The target was small ribosomal subunit protein bS20 from Chloroflexota.

Target sequence: MPAKKTHKQSVKRNERNHSVLSNTRSIVANARKDLASGDRDTAVESVRLAMRVLDRAVQKGILHKKNASRRKSRLAIHLNNM

Starting antibody Fv, numbered sequentially along its heavy (H:) and light (L:) chains: VH: EVQLVQSGAEVKKPGSSVKVSCKASGYTPDRSFIHWVRQAPGQGLEWIGEIVFDPSDRNYNQKFKDRATLTVDKSTSTAYMELSSLRSEDTAVYYCARELSSLFQPLGFDIWGQGTLVTVSS VL: DIQMTQSPSSVSASVGDRVTITCKASQGVSNRLAWYQQKPGKSPKLLIYAASNLASGVPSRFSDSGSGTDFTLTISSLQPEDFATYFCQQSKSWLFTFGGGTKVEIK

Backbone model:
């Protein structure tokens, strides 16, 4: 019966997904911190990284496309208002 | 002057590992991406993976995911690529390269290291 | 995975010739295409990024045309320093892939 293999693969995938989501949230939070700092050059770099990891999470099927688009839009708007 | 300076050529036996260094100078590589690319003799270019210095984030070509390890040392502005379980087909010049990016996407690799020849032979 | 197919694999040409090199992607890559020049024993040098932008210091005789899946690098009047191998690269996917290369040789 393949249920044991399927469960093991599901647990492995869930652990990977949680790690990627946690890393993504941390990187986005850091970009928001840098946006608040007033240093535009640093903020541009942090936002670029956040954009990258959000897109990567969508491609891996870990984050929904609409969720990522909303977060990217908010980051871009904040950067533009600096 | 912005430069990427790589470690010297290496000769390795099958089954061993190699660790190539890539020191960035002339800029602060905090959130810059460094890419690793290899070129077998007389062949094209093959992307291995990418890494950013801070926070440390990395992405691999699936072909190499089980054998390649990308790391950075922020204090020395140095990126490392380690390839394990070496085979003769891993004989290549290994390059590090800096990404040119827009806000939303990578555009290409604008600064390349000089290359590191890794020869794998019995 | 997006496969990049370059043609021809080599071309023999004379100084002053117009040279065209094609790059075909197995899937649409929008404008996310770069071209590199590589001389023997040297690392690649970025020529064109985002399918139309010349990198700093690259002569205007280099140009790109195309979009989506089909791209062409043109050298309008070949110079002695242009004998090299040329590679395309897509950056649409997070697995960056290169074309197999086109060697431009002296006839």
């Amino acid at each position: 019966m393949p249920a044991k293999k399927t469960h093991k693969q599901s647990v492995k995938r869930n652990e990977r997904n949680h790690s990627v989501l946690s890393n993504t949230r941390s990187i986005v939070a850091n970009a928001r911190k840098d946006l608040a700092s007033g240093d535009r050059d640093t903020a541009v770099e942090s936002v670029r990284l956040a954009m990258r990891v959000l897109d990567r999470a969508v491609q891996k099927g870990i984050l929904h496309k609409k969720n990522a688009s909303r977060r990217k839009s908010r980051l871009a708007i904040h950067l533009n208002n600096m | 002057e912005v430069q990427l300076v790589q470690s010297g050529a290496e000769v390795k036996k099958p089954g061993s590992s190699v660790k190539v260094s890539c020191k960035a100078s002339g800029y602060t590589p905090d959130r810059s991406f460094i890419h690793w690319v290899r070129q077998a003799p007389g062949q094209g270019l093959e992307w291995i993976g990418e890494i950013v210095f801070d926070p440390s984030d990395r992405n691999y070509n699936q072909k190499f995911k089980d054998r390649a390890t990308l790391t950075v040392d922020k204090s020395t502005s140095t990126a490392y690529m380690e390839l394990s379980s070496l085979r003769s087909e891993d004989t290549a010049v290994y390059y590090c390269a800096r990404e040119l990016s827009s806000l939303f996407q990578p555009l290409g690799f604008d600064i390349w290291g000089q290359g590191t020849l890794v020869t794998v032979s019995s | 995975d997006i496969q990049m197919t370059q043609s021809p694999s080599s071309v023999s040409a004379s100084v002053g010739d117009r040279v065209t090199i094609t790059c075909k992607a197995s899937q649409g890559v929008s404008n996310r295409l770069a071209w590199y020049q590589q001389k023997p024993g040297k690392s690649p040098k970025l020529l064109i990024y985002a399918a139309s932008n010349l990198a700093s210091g690259v002569p205007s005789r280099f140009s790109d045309s195309g979009s989506g899946t089909d791209f062409t690098l043109t050298i309008s009047s070949l110079q002695p320093e242009d004998f090299a191998t040329y590679f395309c690269q897509q950056s649409k996917s997070w697995l960056f892939t290169f074309g197999g290369g086109t060697k431009v040789e002296i006839k």

Every structure and binding effect described here was computed, and none was measured.

## H:E99D

The first variant shortened H:Glu99 in CDR-H3, which formed a salt bridge with the target's Arg52. The prediction was that H:E99D was likely a wash. Aspartate kept the bridge, and H:Ser101 added a hydrogen bond to the same arginine. A shorter acid apparently sufficed, but the starting sequence remained the working design.

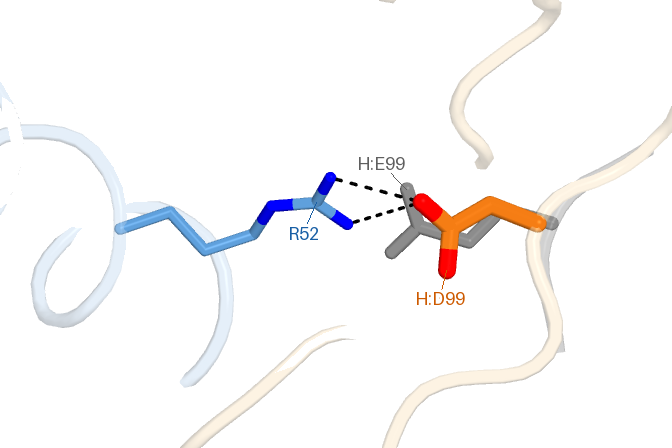
H:E99D beside target Arg52, with the old side chain gray, the new one orange and the target blue. Each close-up shows one of several predicted models, with close polar atoms joined by dashes; a bond that most other predictions lack is treated as absent in the text.

## H:R31D

H:Arg31 in CDR-H1 made a salt bridge with the target's Asp34 and leaned against Glu45. As I read the prediction, H:R31D was a large loss for binding. The variant had no reliable bound pose. Reversing the charge probably replaced attraction with repulsion at this acidic patch.

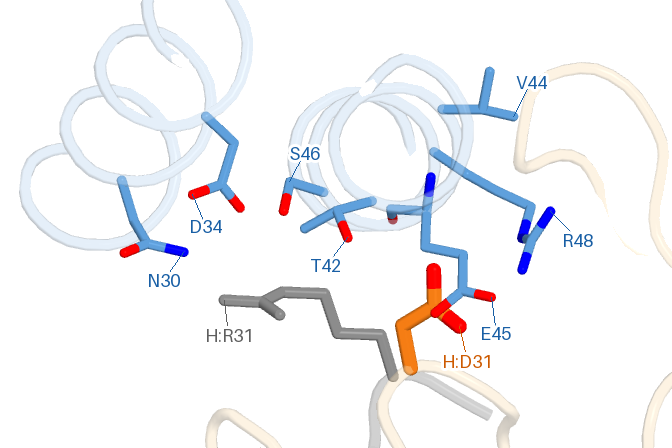
H:R31D laid onto the earlier design's pose, near target Asp34, Glu45 and Ser46.

## H:D54Y

H:Asp54 in CDR-H2 only grazed the target's Leu49. The H:D54Y form was predicted to grip about as tightly as the working design, and was not kept. Tyrosine found no lasting contact, suggesting that this position contributed little to the interface.

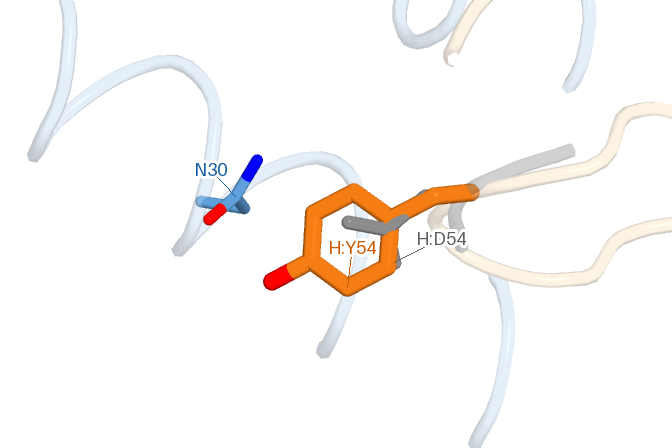
H:D54Y with target Asn30.

## H:S101N

This substitution put asparagine in place of H:Ser101, a CDR-H3 residue resting against the target's Arg48. The computed verdict on H:S101N was unfavorable. Its contacts could not be assigned with confidence, though the larger amide may have been hard to fit beside the arginine.

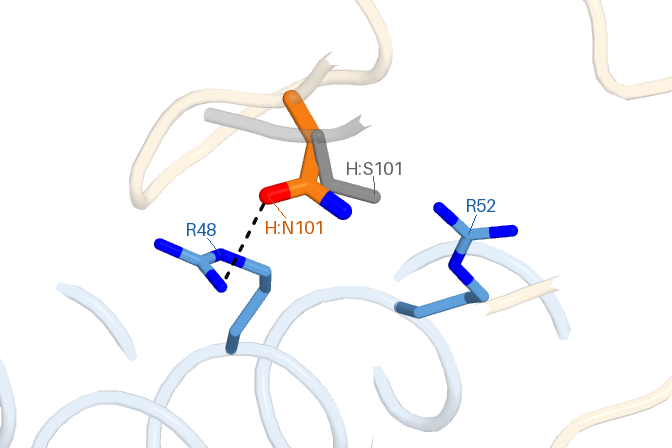
H:S101N with target Arg48 and Arg52.

## H:N59E

H:Asn59 in CDR-H2 lay against the target's Arg56. Modelling suggested that H:N59E might leave the binder about equally potent at binding. Glutamate kept that contact and formed a salt bridge with target Lys60. Elsewhere, H:Glu50 gained packing against Arg56 and H:Phe104 against Ala76, while L:Trp94 lost its contact with Arg52. The cost of stripping water from the charges may have offset the new bridge. Asparagine stayed.

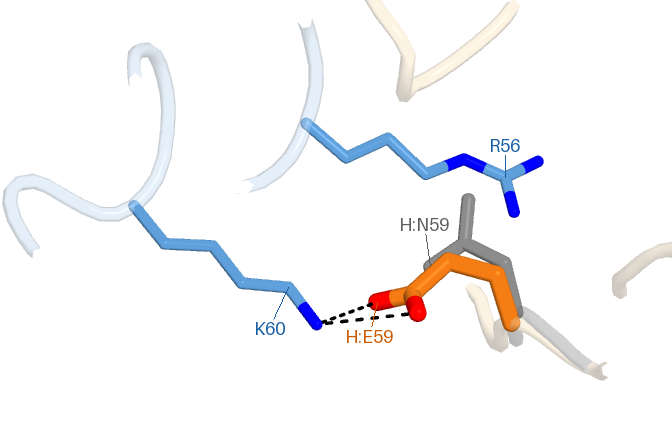
H:N59E with target Arg56 and Lys60.

## H:F33D

The ring of H:Phe33 in CDR-H1 sat against the target's Leu49 and Arg52. With H:F33D, the complex was expected to be far less stable. No dependable pose emerged. Although an acid might seem suited to an arginine, burying its charge beside Leu49 was probably costly.

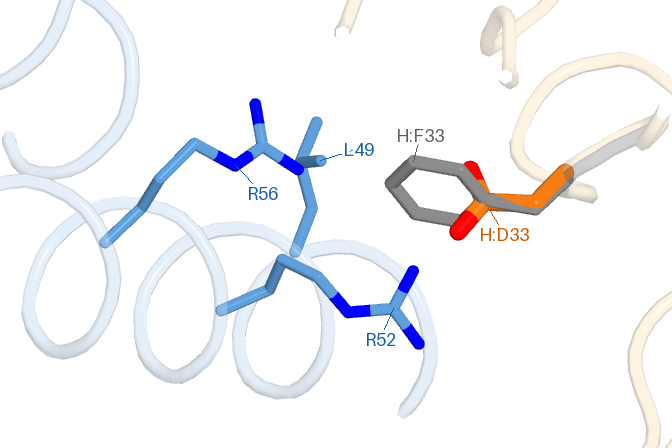
H:F33D laid onto the earlier design's pose, with target Leu49, Arg52 and Arg56.

## H:E99Y

Here tyrosine replaced H:Glu99, the salt-bridge partner of target Arg52. By computation, H:E99Y was likely a major setback, and the binder could not be placed with confidence. Unlike the tolerated aspartate, tyrosine removed the charge and added bulk, either of which could have hurt.

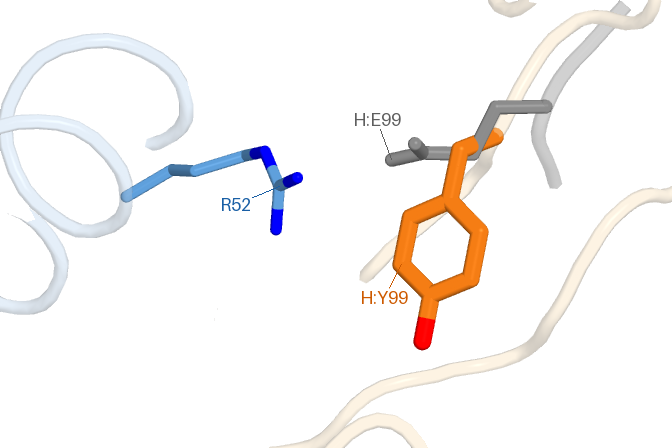
H:E99Y with target Arg52.

## H:S101T

Threonine added a methyl group to H:Ser101, where it met the target's Arg48. I read H:S101T as a predicted loss for binding. The bound arrangement was uncertain. Since threonine kept a hydroxyl and still fell short, as asparagine had, limited room seemed the simplest explanation.

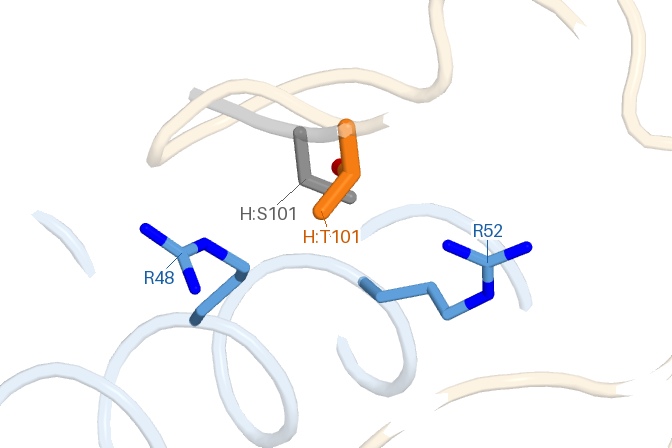
H:S101T with target Arg48 and Arg52.

## H:L103D

H:Leu103 in CDR-H3 nestled among the target's Val47, Arg48, Met51 and Leu79. The H:L103D form was predicted to grip far less tightly. It yielded no trustworthy pose. This largely nonpolar patch probably offered too little to compensate for burying a carboxylate and losing leucine's packing.

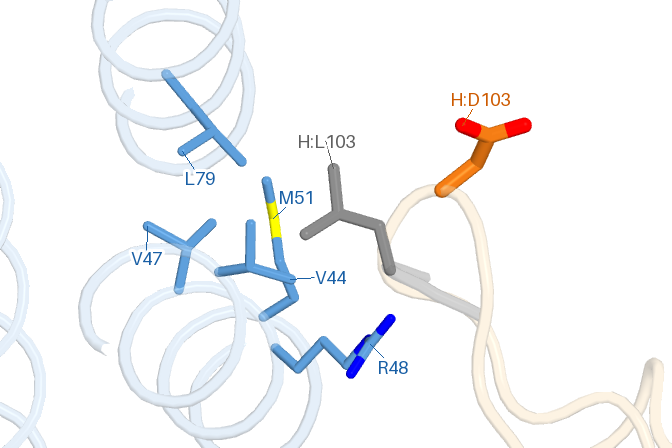
H:L103D with target Val47, Arg48, Met51 and Leu79.

## H:F33P

This variant exchanged H:Phe33, which touched target Leu49 and Arg52, for proline. The computed verdict on H:F33P was favorable, and it became the working design. Proline touched only Arg52, while H:Asp57 gained packing against Ile27 and H:Glu50 lost its salt bridge to Arg56. A compact, rigid ring may have let the loops settle better without introducing aspartate's charge.

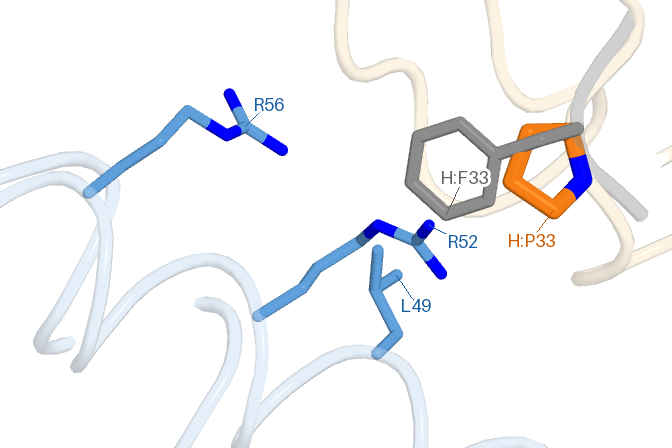
H:F33P with target Leu49, Arg52 and Arg56.

## L:W94L

L:Trp94 in CDR-L3 spread across the target's Arg52, Asp55, Arg56 and Gln59. The prediction suggested that L:W94L might leave binding potency about unchanged. Leucine retained all but the Arg52 contact and made a backbone hydrogen bond to Arg56, whose salt bridge switched from H:Asp57 to H:Glu50. A smaller hydrophobic residue seemed adequate, but the working design kept tryptophan.

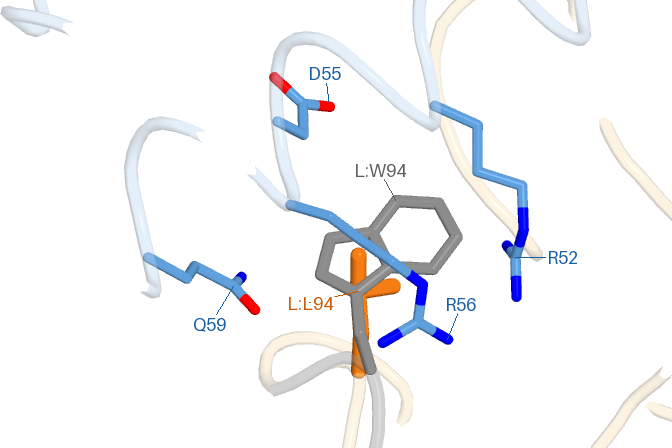
L:W94L with target Arg52, Asp55, Arg56 and Gln59.

## H:F53A

H:Phe53 in CDR-H2 had no consistent contact with the target. Once the binder acquired H:F53A, the complex was expected to be more stable, and the substitution joined H:F33P in the working design. Alanine made no lasting contact either. H:Asp57 gained packing against target Leu49, while H:Arg31 lost it against Ser46. The benefit was presumably indirect, perhaps through the loop's shape.

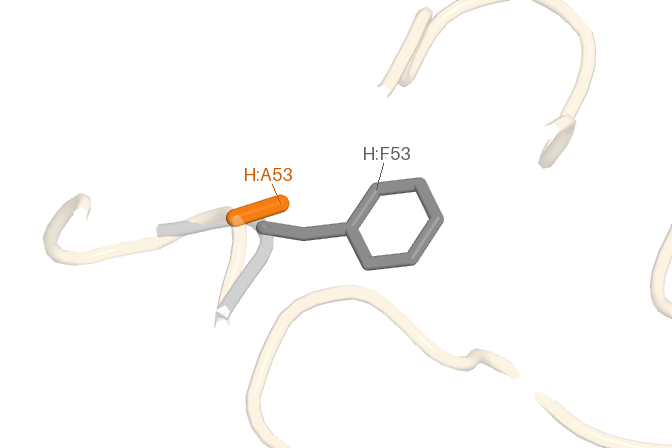
H:F53A, with no target residue near enough to draw.

## H:D57S

By now, H:Asp57 in CDR-H2 rested against the target's Ile27 and Leu49 and formed a salt bridge with Arg56. H:D57S was likely a setback, according to the prediction. Serine merely brushed Leu49 and Val53, and probably lacked both the charge and the reach to stand in for aspartate.

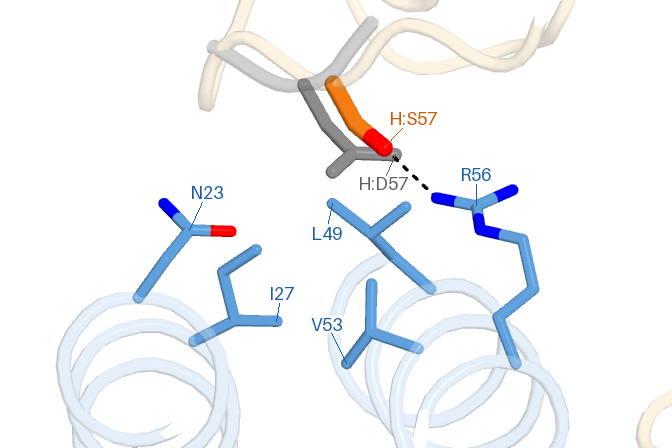
H:D57S with target Ile27, Leu49, Val53 and Arg56.

## H:P55N

In the same loop, H:Pro55 pressed against the target's Leu49. To my eye, the prediction made H:P55N a heavy loss for binding. Without a reliable pose, the cause was uncertain, but a flexible, polar asparagine may have sacrificed both nonpolar packing and proline's restraint on the backbone.

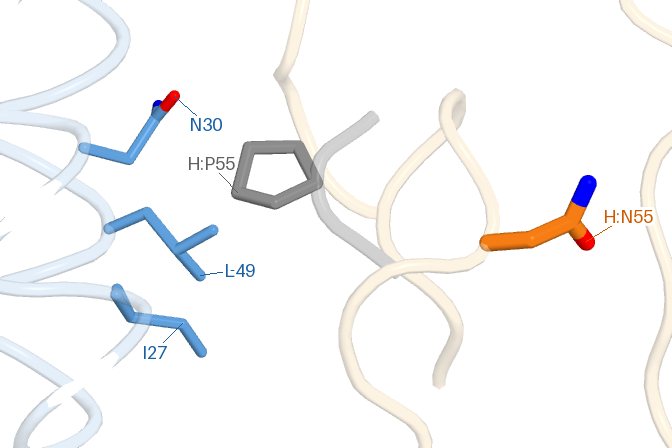
H:P55N laid onto the earlier design's pose, with target Ile27, Asn30 and Leu49.

## H:E99S

This substitution traded H:Glu99, still paired with target Arg52, for a small neutral residue. The H:E99S form was modelled as gripping much less tightly. Serine had no persistent target contact, although H:Asp57 picked up a salt bridge to Arg52. With aspartate tolerated and both tyrosine and serine costly, negative charge looked like the main requirement here.

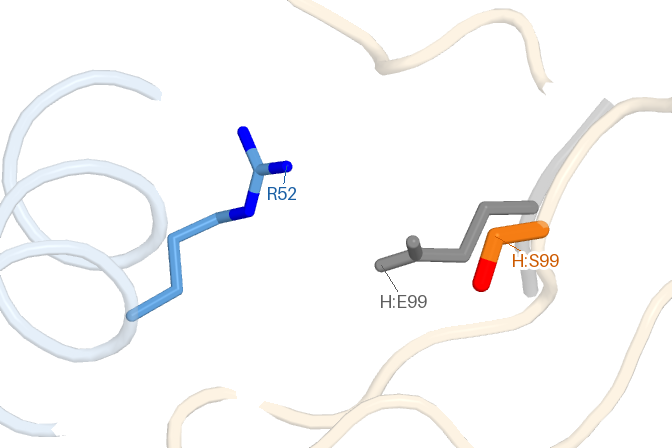
H:E99S with target Arg52.

## L:S91L

L:Ser91 in CDR-L3 made no sustained contact with the target. Computation suggested that L:S91L might make the binder more potent at binding, and it entered the working design. Leucine did not engage the target steadily either, though the packing of H:Pro33 against Arg52 showed up anew. The contacts did little to explain the gain; leucine may have supported the neighbouring loops from within.

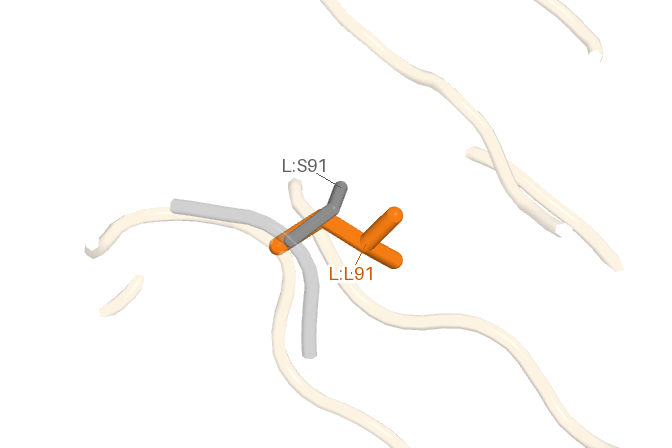
L:S91L, with no target residue near enough to draw.

## What the predictions favored

The best design carried H:F33P, H:F53A and L:S91L. It was predicted to bind far better than the start, with moderate confidence in its modelled interface.

Final sequence: VH: EVQLVQSGAEVKKPGSSVKVSCKASGYTPDRSPIHWVRQAPGQGLEWIGEIVADPSDRNYNQKFKDRATLTVDKSTSTAYMELSSLRSEDTAVYYCARELSSLFQPLGFDIWGQGTLVTVSS VL: DIQMTQSPSSVSASVGDRVTITCKASQGVSNRLAWYQQKPGKSPKLLIYAASNLASGVPSRFSDSGSGTDFTLTISSLQPEDFATYFCQQLKSWLFTFGGGTKVEIK

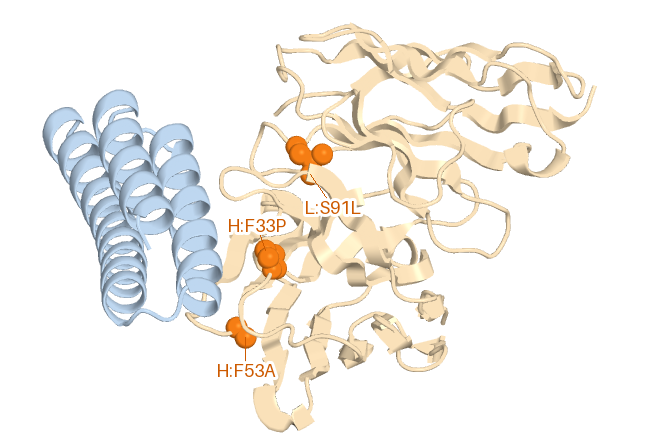
The final complex, with the target pale blue, the binder pale orange and the side chains that differ from the start as orange spheres.

Against this helical surface, the predictions favored matching charges locally. That meant an acid at H:99 for the target's Arg52, aspartate at H:57 for Arg56, and arginine at H:31 for Asp34. H:Glu50 also paired with Arg52, though it was never varied.

Nonpolar patches called for nonpolar partners: H:Leu103 against the target's Val47, Met51 and Leu79, and H:Pro55 against Ile27 and Leu49. Either tryptophan or leucine served at L:94, across from Asp55, Arg56 and Gln59. Compact residues were preferred at H:33 (proline) and H:101 (serine), while H:Ala53 and L:Leu91 helped without steady target contacts of their own.

The changes to avoid, by these predictions, were aspartate at H:31, H:33 or H:103, loss of the acid at H:57 or H:99, extra bulk at H:101, and asparagine in place of H:Pro55.